# Mutational analysis of an antibody Fv designed against a DUF1905 domain-containing protein

A phenylalanine in an arginine- and glycine-rich loop distinguished the site on the target, a DUF1905 domain-containing protein. The site also included a patch of aromatic residues on the strands and a helix bearing arginines.

Target sequence: MIITFEAELWSWTARRADSWTFVSLPTDVSEEIRELPGPPRRGFGSLRVRVTVGDSTWATSIFPDKERSCYVLPVKRSIREAEAIEAGDVTTVRLELLD

Starting Fv: VH: EVQLVESGGGLVQPGGSLRLSCAASGFSLVMSEMNWVRQAPGKGLEWVGEIGNKFSGGTTHYAESVKGRFTISRDDSKNSLYLQMNSLKTEDTAVYYCARLYDSDFDNSYSGYYEAPWGQGTTVTVSS VL: DIVMTQTPLSLSVTPGQPASISCKSSQSLEDVFGDAWLNWVLQKPGQSPQRLIYEASNRASGVPDRFSGSGSGTDFTLKISRVEAEDVGVYYCMQTEYRPTFGQGTKLEIK

Modelled complex:
């Protein structure tokens, strides 16, 4: 299953200025993924995915986020630096789930 | 510097209880899946259990040898992980480590790339 | 649980000579993208464990290039091209594709 979408990068900040950067999968796509019979879930409900943003391709996980009613995708600092993107930017995400 | 420091070990009788703590510094625990691993004297490493990150809502899994007796919890506001050990047996005698066993899917903008850190361990002795 | 079997369990090596440790798993450790969730961990005498290799072949930060990991599926190998005195300790393979499990350990000594 291959999904392409545009998403805004957003940051989540813990105490003392620790922060993480994510994109959210569209809600309809998230629901479709949640109902897939195929890909095995890891022990906490996450799914392994292969992601392409710009010229970067890497393997990571998407996580179910009940608060946002969608899956969220962490975007590592090394990827953000390589692609010159930051929270608030909109980027095109290509996401691959293997079954 | 990324660091994990365990505490709360000691001598306890069979059937007793202990609560271990693990304090993290140099990174926030909130996004980390965390583990307890133990090592009996002269033995190898044995996984005890795990607790999920913020998204999992505190879901836990345990090795069969400790299931029903041990409880892992976290307090992300204190950047701390806990292991409550009940109904202790002599075979629970070990050094207990808290650890992050694999790379995080998350970067931290303040502390650089996370490694898979292990604590220094705390010793639990269960003896009559 | 996934059983991890290491060979040999003990290894005595002359300084400057190579060393090789095998780890076999009871199931494939590859995810759907072919990434192997096999790690190598070293516990030096009197110290806590530290990660050497992740995803079968990637060296952790600060690990010398004389350490290399290889393998796929169920069969993995850690190699040390030239053993040094600081390399003594117990080497564990550990899988994280499933609930974590460890091999029995391989004790490396200098002879």

All structures and binding outcomes described here were predicted computationally, and none was measured. Numbering is sequential along each chain and follows no antibody scheme. Antibody residues are labelled heavy-chain or light-chain, and unlabelled residues belong to the target.

Initially, the heavy chain surrounded the loop residue Phe44 and covered Trp12, Trp20, Phe22 and Phe63, while light-chain carboxylates paired with Arg42 and Arg48. Each candidate was made from and compared with the baseline, the best design up to that point.

## 1. Heavy-chain E50Q and F106E

The candidate carrying heavy-chain E50Q and F106E ranked lower than the starting design. In CDR-H3, heavy-chain Phe106 had rested against Phe22, Phe63 and Pro74, whereas the glutamate lay against Lys76 in a shifted pose. Heavy-chain Gln50, in CDR-H2, retained the Phe44 contact. A charged group was probably a poor match for the hydrophobic patch, although the mutations were not tested separately.

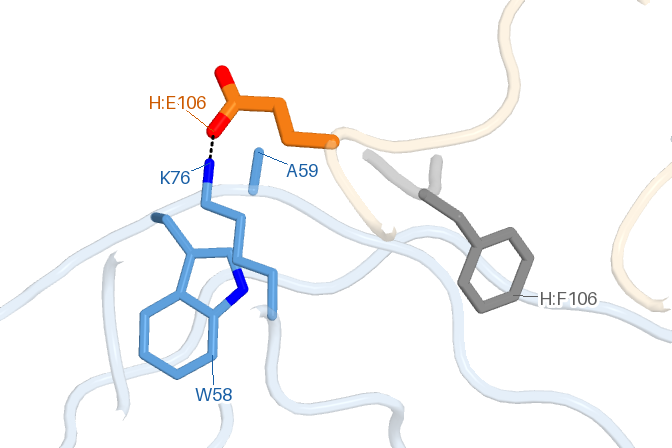
Heavy-chain F106E near Trp58, Ala59 and Lys76, with the old binder laid onto the new pose (old side chain gray, new side chain orange, target residues blue). In every panel, a dashed line is a polar contact in that particular model; the description keeps to bonds found in a majority of the models.

## 2. Heavy-chain S56M and D107Y

Predicted affinity decreased sharply with heavy-chain S56M and D107Y. Heavy-chain Ser56 had adjoined Phe44, and heavy-chain Asp107 had hydrogen-bonded to Trp20 and the Arg77 backbone. The new complex could not be modelled reliably, so crowding near Phe44 and loss of an acid beside Lys76 and Arg77 remained conjectures.

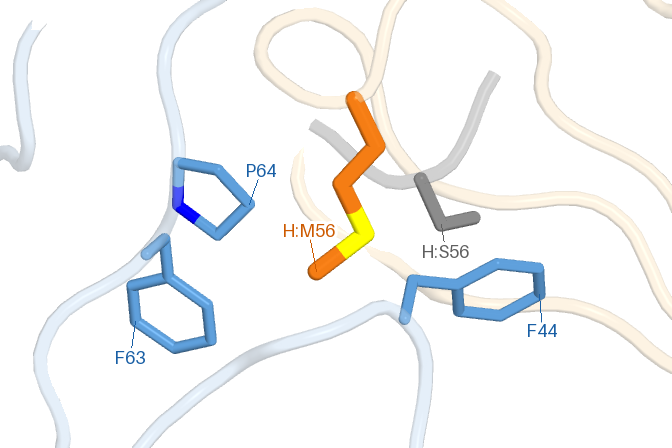
Heavy-chain S56M with Phe44, Phe63 and Pro64.

## 3. Heavy-chain E50S and G52M

Heavy-chain E50S and G52M, both in CDR-H2, scored below the baseline. The serine largely withdrew from Phe44, while the methionine reached Gly43 and Phe44. Salt bridges formed elsewhere with Arg41 and Arg42, but heavy-chain Ser28 lost its hydrogen bonds to Asp18. Added bulk against the target loop may have disturbed other parts of the interface.

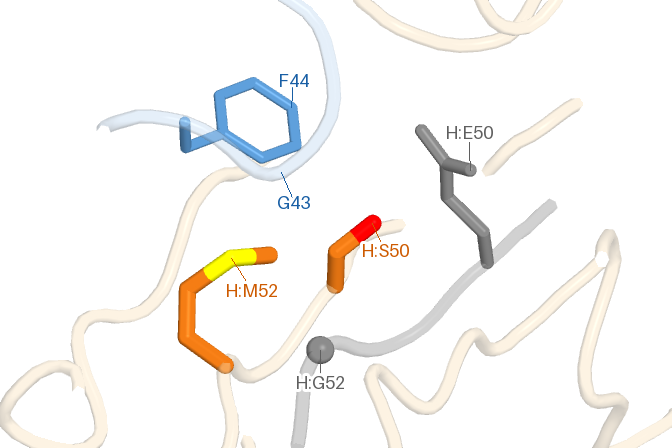
Heavy-chain G52M and E50S beside Gly43 and Phe44.

## 4. Heavy-chain F106N and D107Q

With heavy-chain F106N and D107Q, the candidate ranked far worse. The mutations removed both the ring that met Phe22, Phe63 and Pro74 and the carboxylate next to Lys76 and Arg77. Neutral amides presumably substituted poorly, but the predicted placement was too uncertain to assign new contacts.

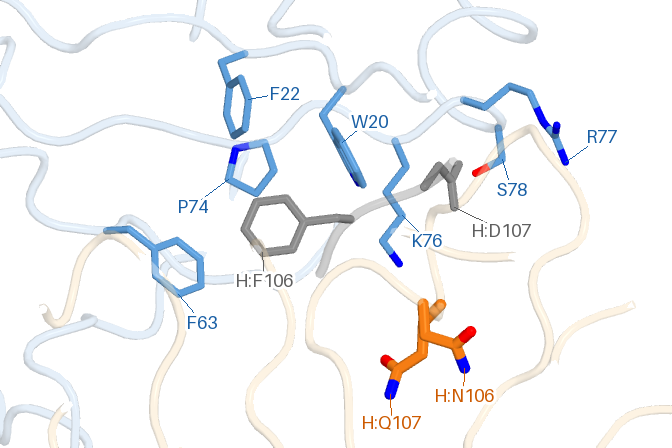
Heavy-chain F106N and D107Q laid onto the earlier design's pose, with Trp20, Phe22, Phe63, Pro74, Lys76 and Arg77.

## 5. Heavy-chain N53I and K54I

Heavy-chain N53I and K54I left the ranking essentially unchanged and were not retained. Heavy-chain Ile53 engaged Phe63 more fully than the asparagine had, and heavy-chain Ile54 met Trp12 as the lysine had. Any hydrophobic gain may have been offset by CDR-H1 contacts lost at Asp18 and Trp20.

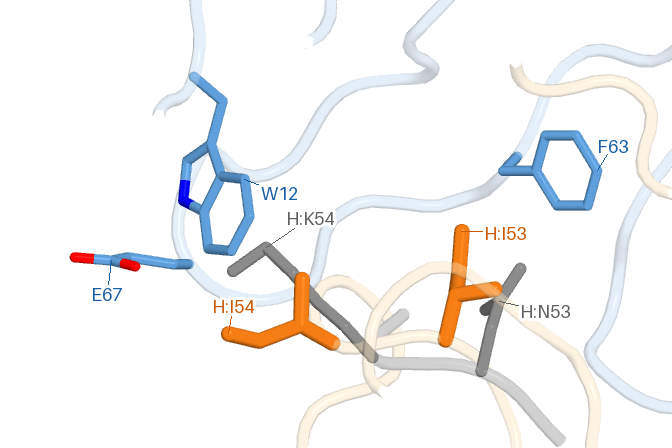
Heavy-chain K54I and N53I with Trp12, Phe63 and Glu67.

## 6. Heavy-chain S28M and D105S

The modelled interface deteriorated after heavy-chain S28M and D105S. In CDR-H1, the methionine still touched Asp18 and Trp20 but lacked the serine's hydrogen bonds. In CDR-H3, heavy-chain Asp105 had hydrogen-bonded to Thr60 and Ser61, whereas its replacement only grazed Ser61. The pose also shifted, and either polar loss could have contributed.

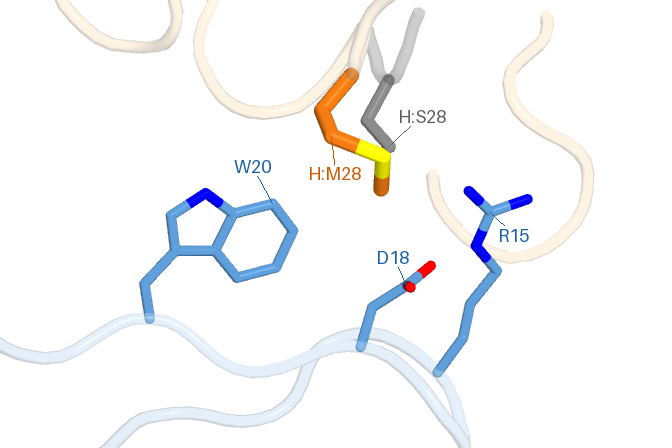
Heavy-chain S28M near Arg15, Asp18 and Trp20, with the old binder laid onto the new pose.

## 7. Heavy-chain E50F and light-chain V32F

Combining heavy-chain E50F with light-chain V32F made no appreciable difference to predicted affinity, and the baseline stood. Heavy-chain Phe50 touched Gly43 as well as Phe44, and light-chain Phe32 extended a CDR-L1 contact with Leu98 to Glu96 and Leu97. Losses elsewhere, including a backbone hydrogen bond from heavy-chain Ser28 to Asp18, possibly cancelled the broader coverage.

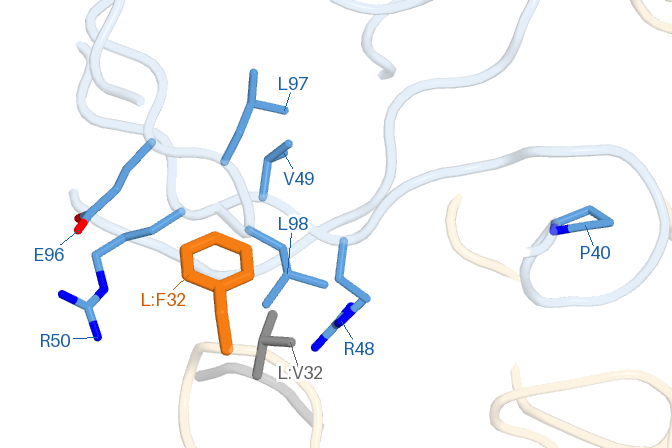
Light-chain V32F with Pro40, Arg48, Glu96, Leu97 and Leu98.

## 8. Heavy-chain Y110P and light-chain F33L

The candidate with heavy-chain Y110P and light-chain F33L ranked higher and became the baseline. Heavy-chain Tyr110 had contacted Asp18, while the proline only brushed Arg77. Light-chain Leu33 kept the phenylalanine's contacts with Arg48, Val49 and Leu98, gave up Arg50 and Glu96, and reached Ala59. These contacts did not readily explain the gain, although proline might have restrained CDR-H3 in a useful shape.

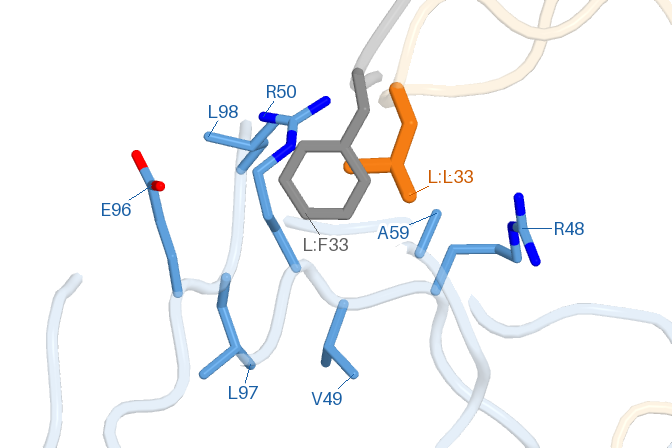
Light-chain F33L with Arg48, Val49, Arg50, Ala59 and Leu98.

## 9. Heavy-chain F106L and N108D

Predicted affinity increased with heavy-chain F106L and N108D, and both were carried forward. Heavy-chain Leu106 preserved the contacts with Phe22, Phe63 and Pro74 and a backbone hydrogen bond to Trp20. Heavy-chain Asn108 had faced Ser19 and Trp20, but the aspartate lay along Lys76 and Arg77, hydrogen-bonded to the Arg77 backbone and formed a salt bridge with Arg80. Charge complementarity with this basic helix was a plausible cause, though the leucine may also have helped.

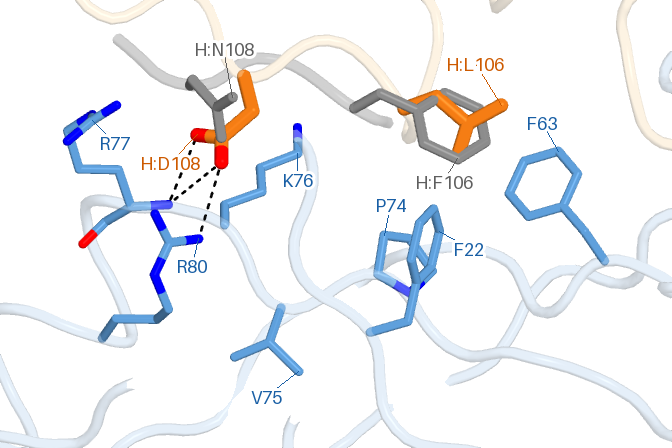
Heavy-chain N108D and F106L with Phe22, Phe63, Pro74, Lys76, Arg77 and Arg80.

## 10. Heavy-chain L106I and light-chain W37E

Heavy-chain L106I with light-chain W37E scored below the new baseline. The isoleucine remained among the aromatic residues but lost Pro74 and the backbone hydrogen bond to Trp20, perhaps because it branches closer to the main chain. Light-chain Glu37 turned the tryptophan's contact with Arg42 into a salt bridge, while light-chain Asp35 lost its own bridge to Arg48.

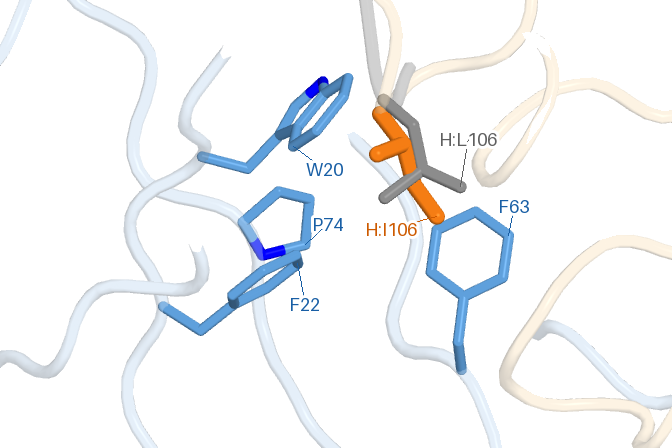
Heavy-chain L106I among Trp20, Phe22, Phe63 and Pro74.

## 11. Heavy-chain E33D and S56G

Heavy-chain E33D and S56G improved the modelled interface, and this candidate became the baseline. In CDR-H1, the shorter acid still met Phe44, whereas the glycine kept little of the serine's contact with that ring. Heavy-chain Phe55 gained Pro64, although heavy-chain Lys54 lost a salt bridge with Glu67. Smaller side chains may have let the heavy chain settle more comfortably around Phe44.

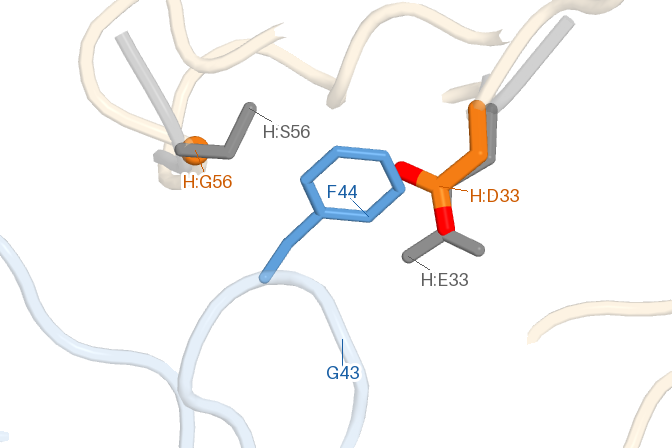
Heavy-chain E33D and S56G beside Gly43 and Phe44.

## 12. Heavy-chain G56Y and D105Y

Introducing heavy-chain G56Y and D105Y caused a large decrease in predicted affinity. Heavy-chain Asp105 had formed a salt bridge with Arg48 and hydrogen bonds with Ser61, which the tyrosine replaced with glancing contacts. Heavy-chain Tyr56 reached Phe44, Phe63 and Pro64, while heavy-chain Phe55 lost Pro64. The added aromatic surface apparently could not compensate for the dismantled polar network.

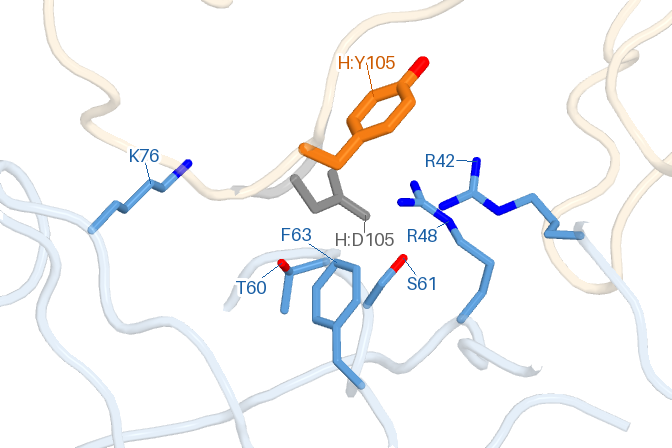
Heavy-chain D105Y with Arg42, Arg48, Thr60, Ser61 and Phe63.

## 13. Heavy-chain F55Q and T59L

The heavy-chain F55Q and T59L candidate ranked much lower. Heavy-chain Phe55 had spanned Phe22, Phe63, Pro64, Asp65 and Val72, but glutamine only touched Phe63 and hydrogen-bonded to Asp65. Because heavy-chain Leu59 maintained the threonine's contact with Phe44, removal of the ring from the hydrophobic patch was the likelier cause.

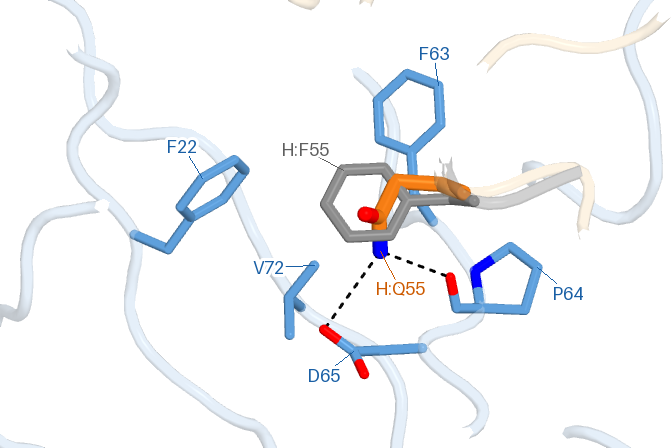
Heavy-chain F55Q with Phe22, Phe63, Pro64, Asp65 and Val72.

## 14. Heavy-chain K54I and L106F

Heavy-chain K54I, paired with the heavy-chain reversion L106F, ranked worse than the baseline. The isoleucine kept the Trp12 contact. The phenylalanine covered the leucine's hydrophobic partners but, in this background, lacked its backbone hydrogen bond to Trp20. Since K54I had belonged to a neutral pair in candidate 5, the result suggested a preference for leucine at heavy-chain position 106 without isolating it.

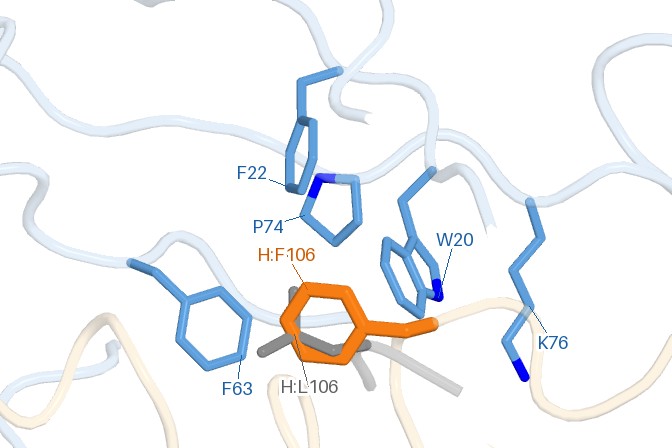
Heavy-chain L106F with Trp20, Phe22, Phe63, Pro74 and Lys76.

## 15. Heavy-chain F27D and D108W

Predicted affinity decreased when heavy-chain F27D and D108W were introduced. Heavy-chain Phe27 had only skimmed Arg16 and Asp18, and its replacement put a negative charge close to Asp18. Heavy-chain Trp108 lay against Trp20, forfeiting the aspartate's salt bridges with Arg77 and Arg80. Both changes appeared electrostatically unfavorable.

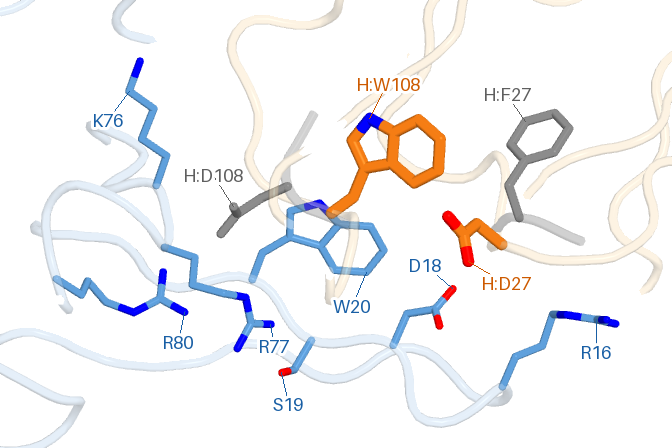
Heavy-chain D108W and F27D with Arg16, Asp18, Trp20, Arg77 and Arg80.

## 16. Heavy-chain S28F and E50R

With heavy-chain S28F and E50R, the modelled interface deteriorated. The phenylalanine spread over Ala14, Arg15, Asp18 and Trp20 but, like the earlier methionine, made no hydrogen bond to Asp18. Heavy-chain Arg50 still touched Phe44, while light-chain Glu97 lost its salt bridge with Arg42. A positive charge may have been poorly suited to this already basic target loop.

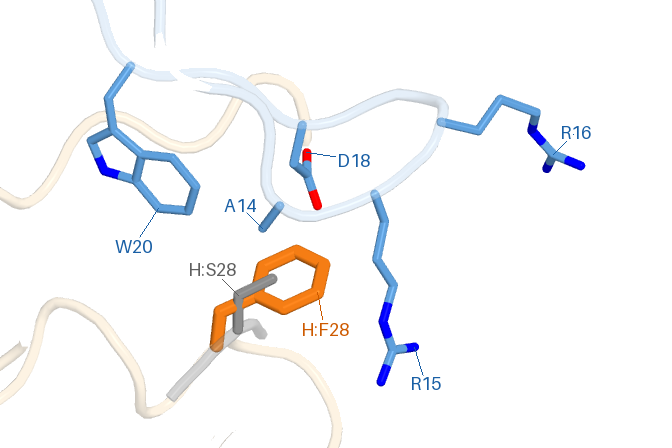
Heavy-chain S28F with Ala14, Arg15, Arg16, Asp18 and Trp20.

## 17. Heavy-chain G52L and light-chain E97D

Heavy-chain G52L together with light-chain E97D scored far below the baseline. The leucine engaged Phe44, which the glycine had scarcely reached, but heavy-chain Asp33 and Glu50 both lost contact with that ring. In CDR-L3, the shortened acid switched its salt bridge from Arg42 to Arg41. As in candidate 3, a large side chain at heavy-chain position 52 may have taken space needed by the target loop.

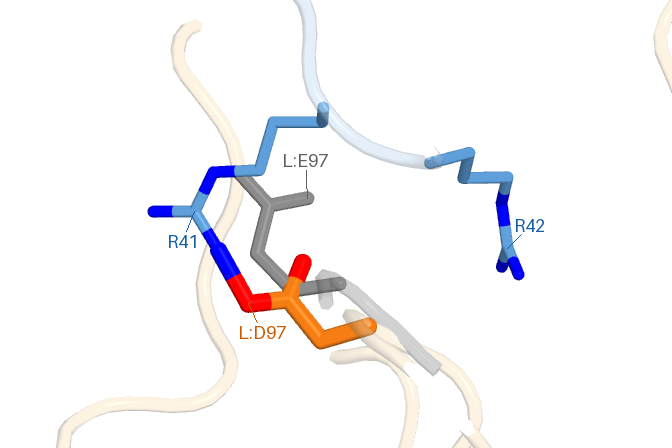
Light-chain E97D with Arg41 and Arg42.

## 18. Heavy-chain D33K and light-chain D35I

The candidate bearing heavy-chain D33K and light-chain D35I ranked far worse. The lysine maintained contact with Phe44, but the isoleucine only grazed Arg48, with which light-chain Asp35 had formed a salt bridge. Both mutations made the antibody more positive opposite an arginine-rich surface, which probably accounted for the decline.

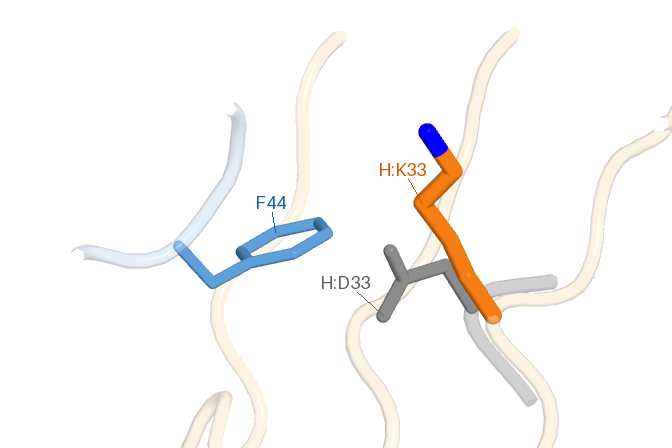
Heavy-chain D33K beside Phe44.

## Best design and interface preferences

Candidate 11 was the best design overall and ranked far higher than the starting Fv, with a confidently predicted interface. It carried heavy-chain E33D, S56G, F106L, N108D and Y110P, together with light-chain F33L.

Final Fv: VH: EVQLVESGGGLVQPGGSLRLSCAASGFSLVMSDMNWVRQAPGKGLEWVGEIGNKFGGGTTHYAESVKGRFTISRDDSKNSLYLQMNSLKTEDTAVYYCARLYDSDLDDSPSGYYEAPWGQGTTVTVSS VL: DIVMTQTPLSLSVTPGQPASISCKSSQSLEDVLGDAWLNWVLQKPGQSPQRLIYEASNRASGVPDRFSGSGSGTDFTLKISRVEAEDVGVYYCMQTEYRPTFGQGTKLEIK

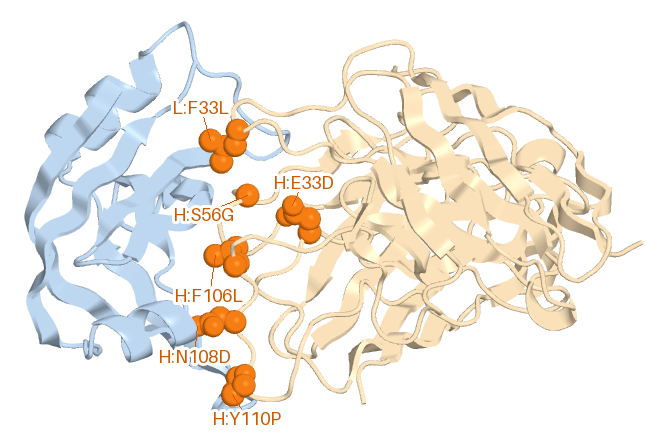
The whole final complex, with the target in pale blue, the binder in pale orange and side chains that differ from the start as orange spheres.

Because mutations were made in pairs, preferences at single positions remained inferences. The predictions favored a hydrophobic center, with heavy-chain Phe55 and Leu106 against Phe22 and Phe63, flanked by heavy-chain Val30 and Met31 on Trp12 and Trp20. Around it they favored acids facing arginines: heavy-chain Asp108 at Arg77 and Arg80, heavy-chain Asp105 and light-chain Asp31 and Asp35 at Arg48, and light-chain Glu97 at Arg42. Phe44 was best accommodated by glycines at heavy-chain positions 52 and 56 and a short acid at heavy-chain position 33, while Asp18 was best served by hydrogen bonds from heavy-chain Ser28.

The predictions disfavored polar residues at heavy-chain positions 55 and 106, bulky residues at heavy-chain positions 28, 52 and 56, and removal or reversal of the charges paired with the target's arginines. Overall, they favored a binder that covered the aromatic patch, matched the surrounding positive charge and left room for Phe44.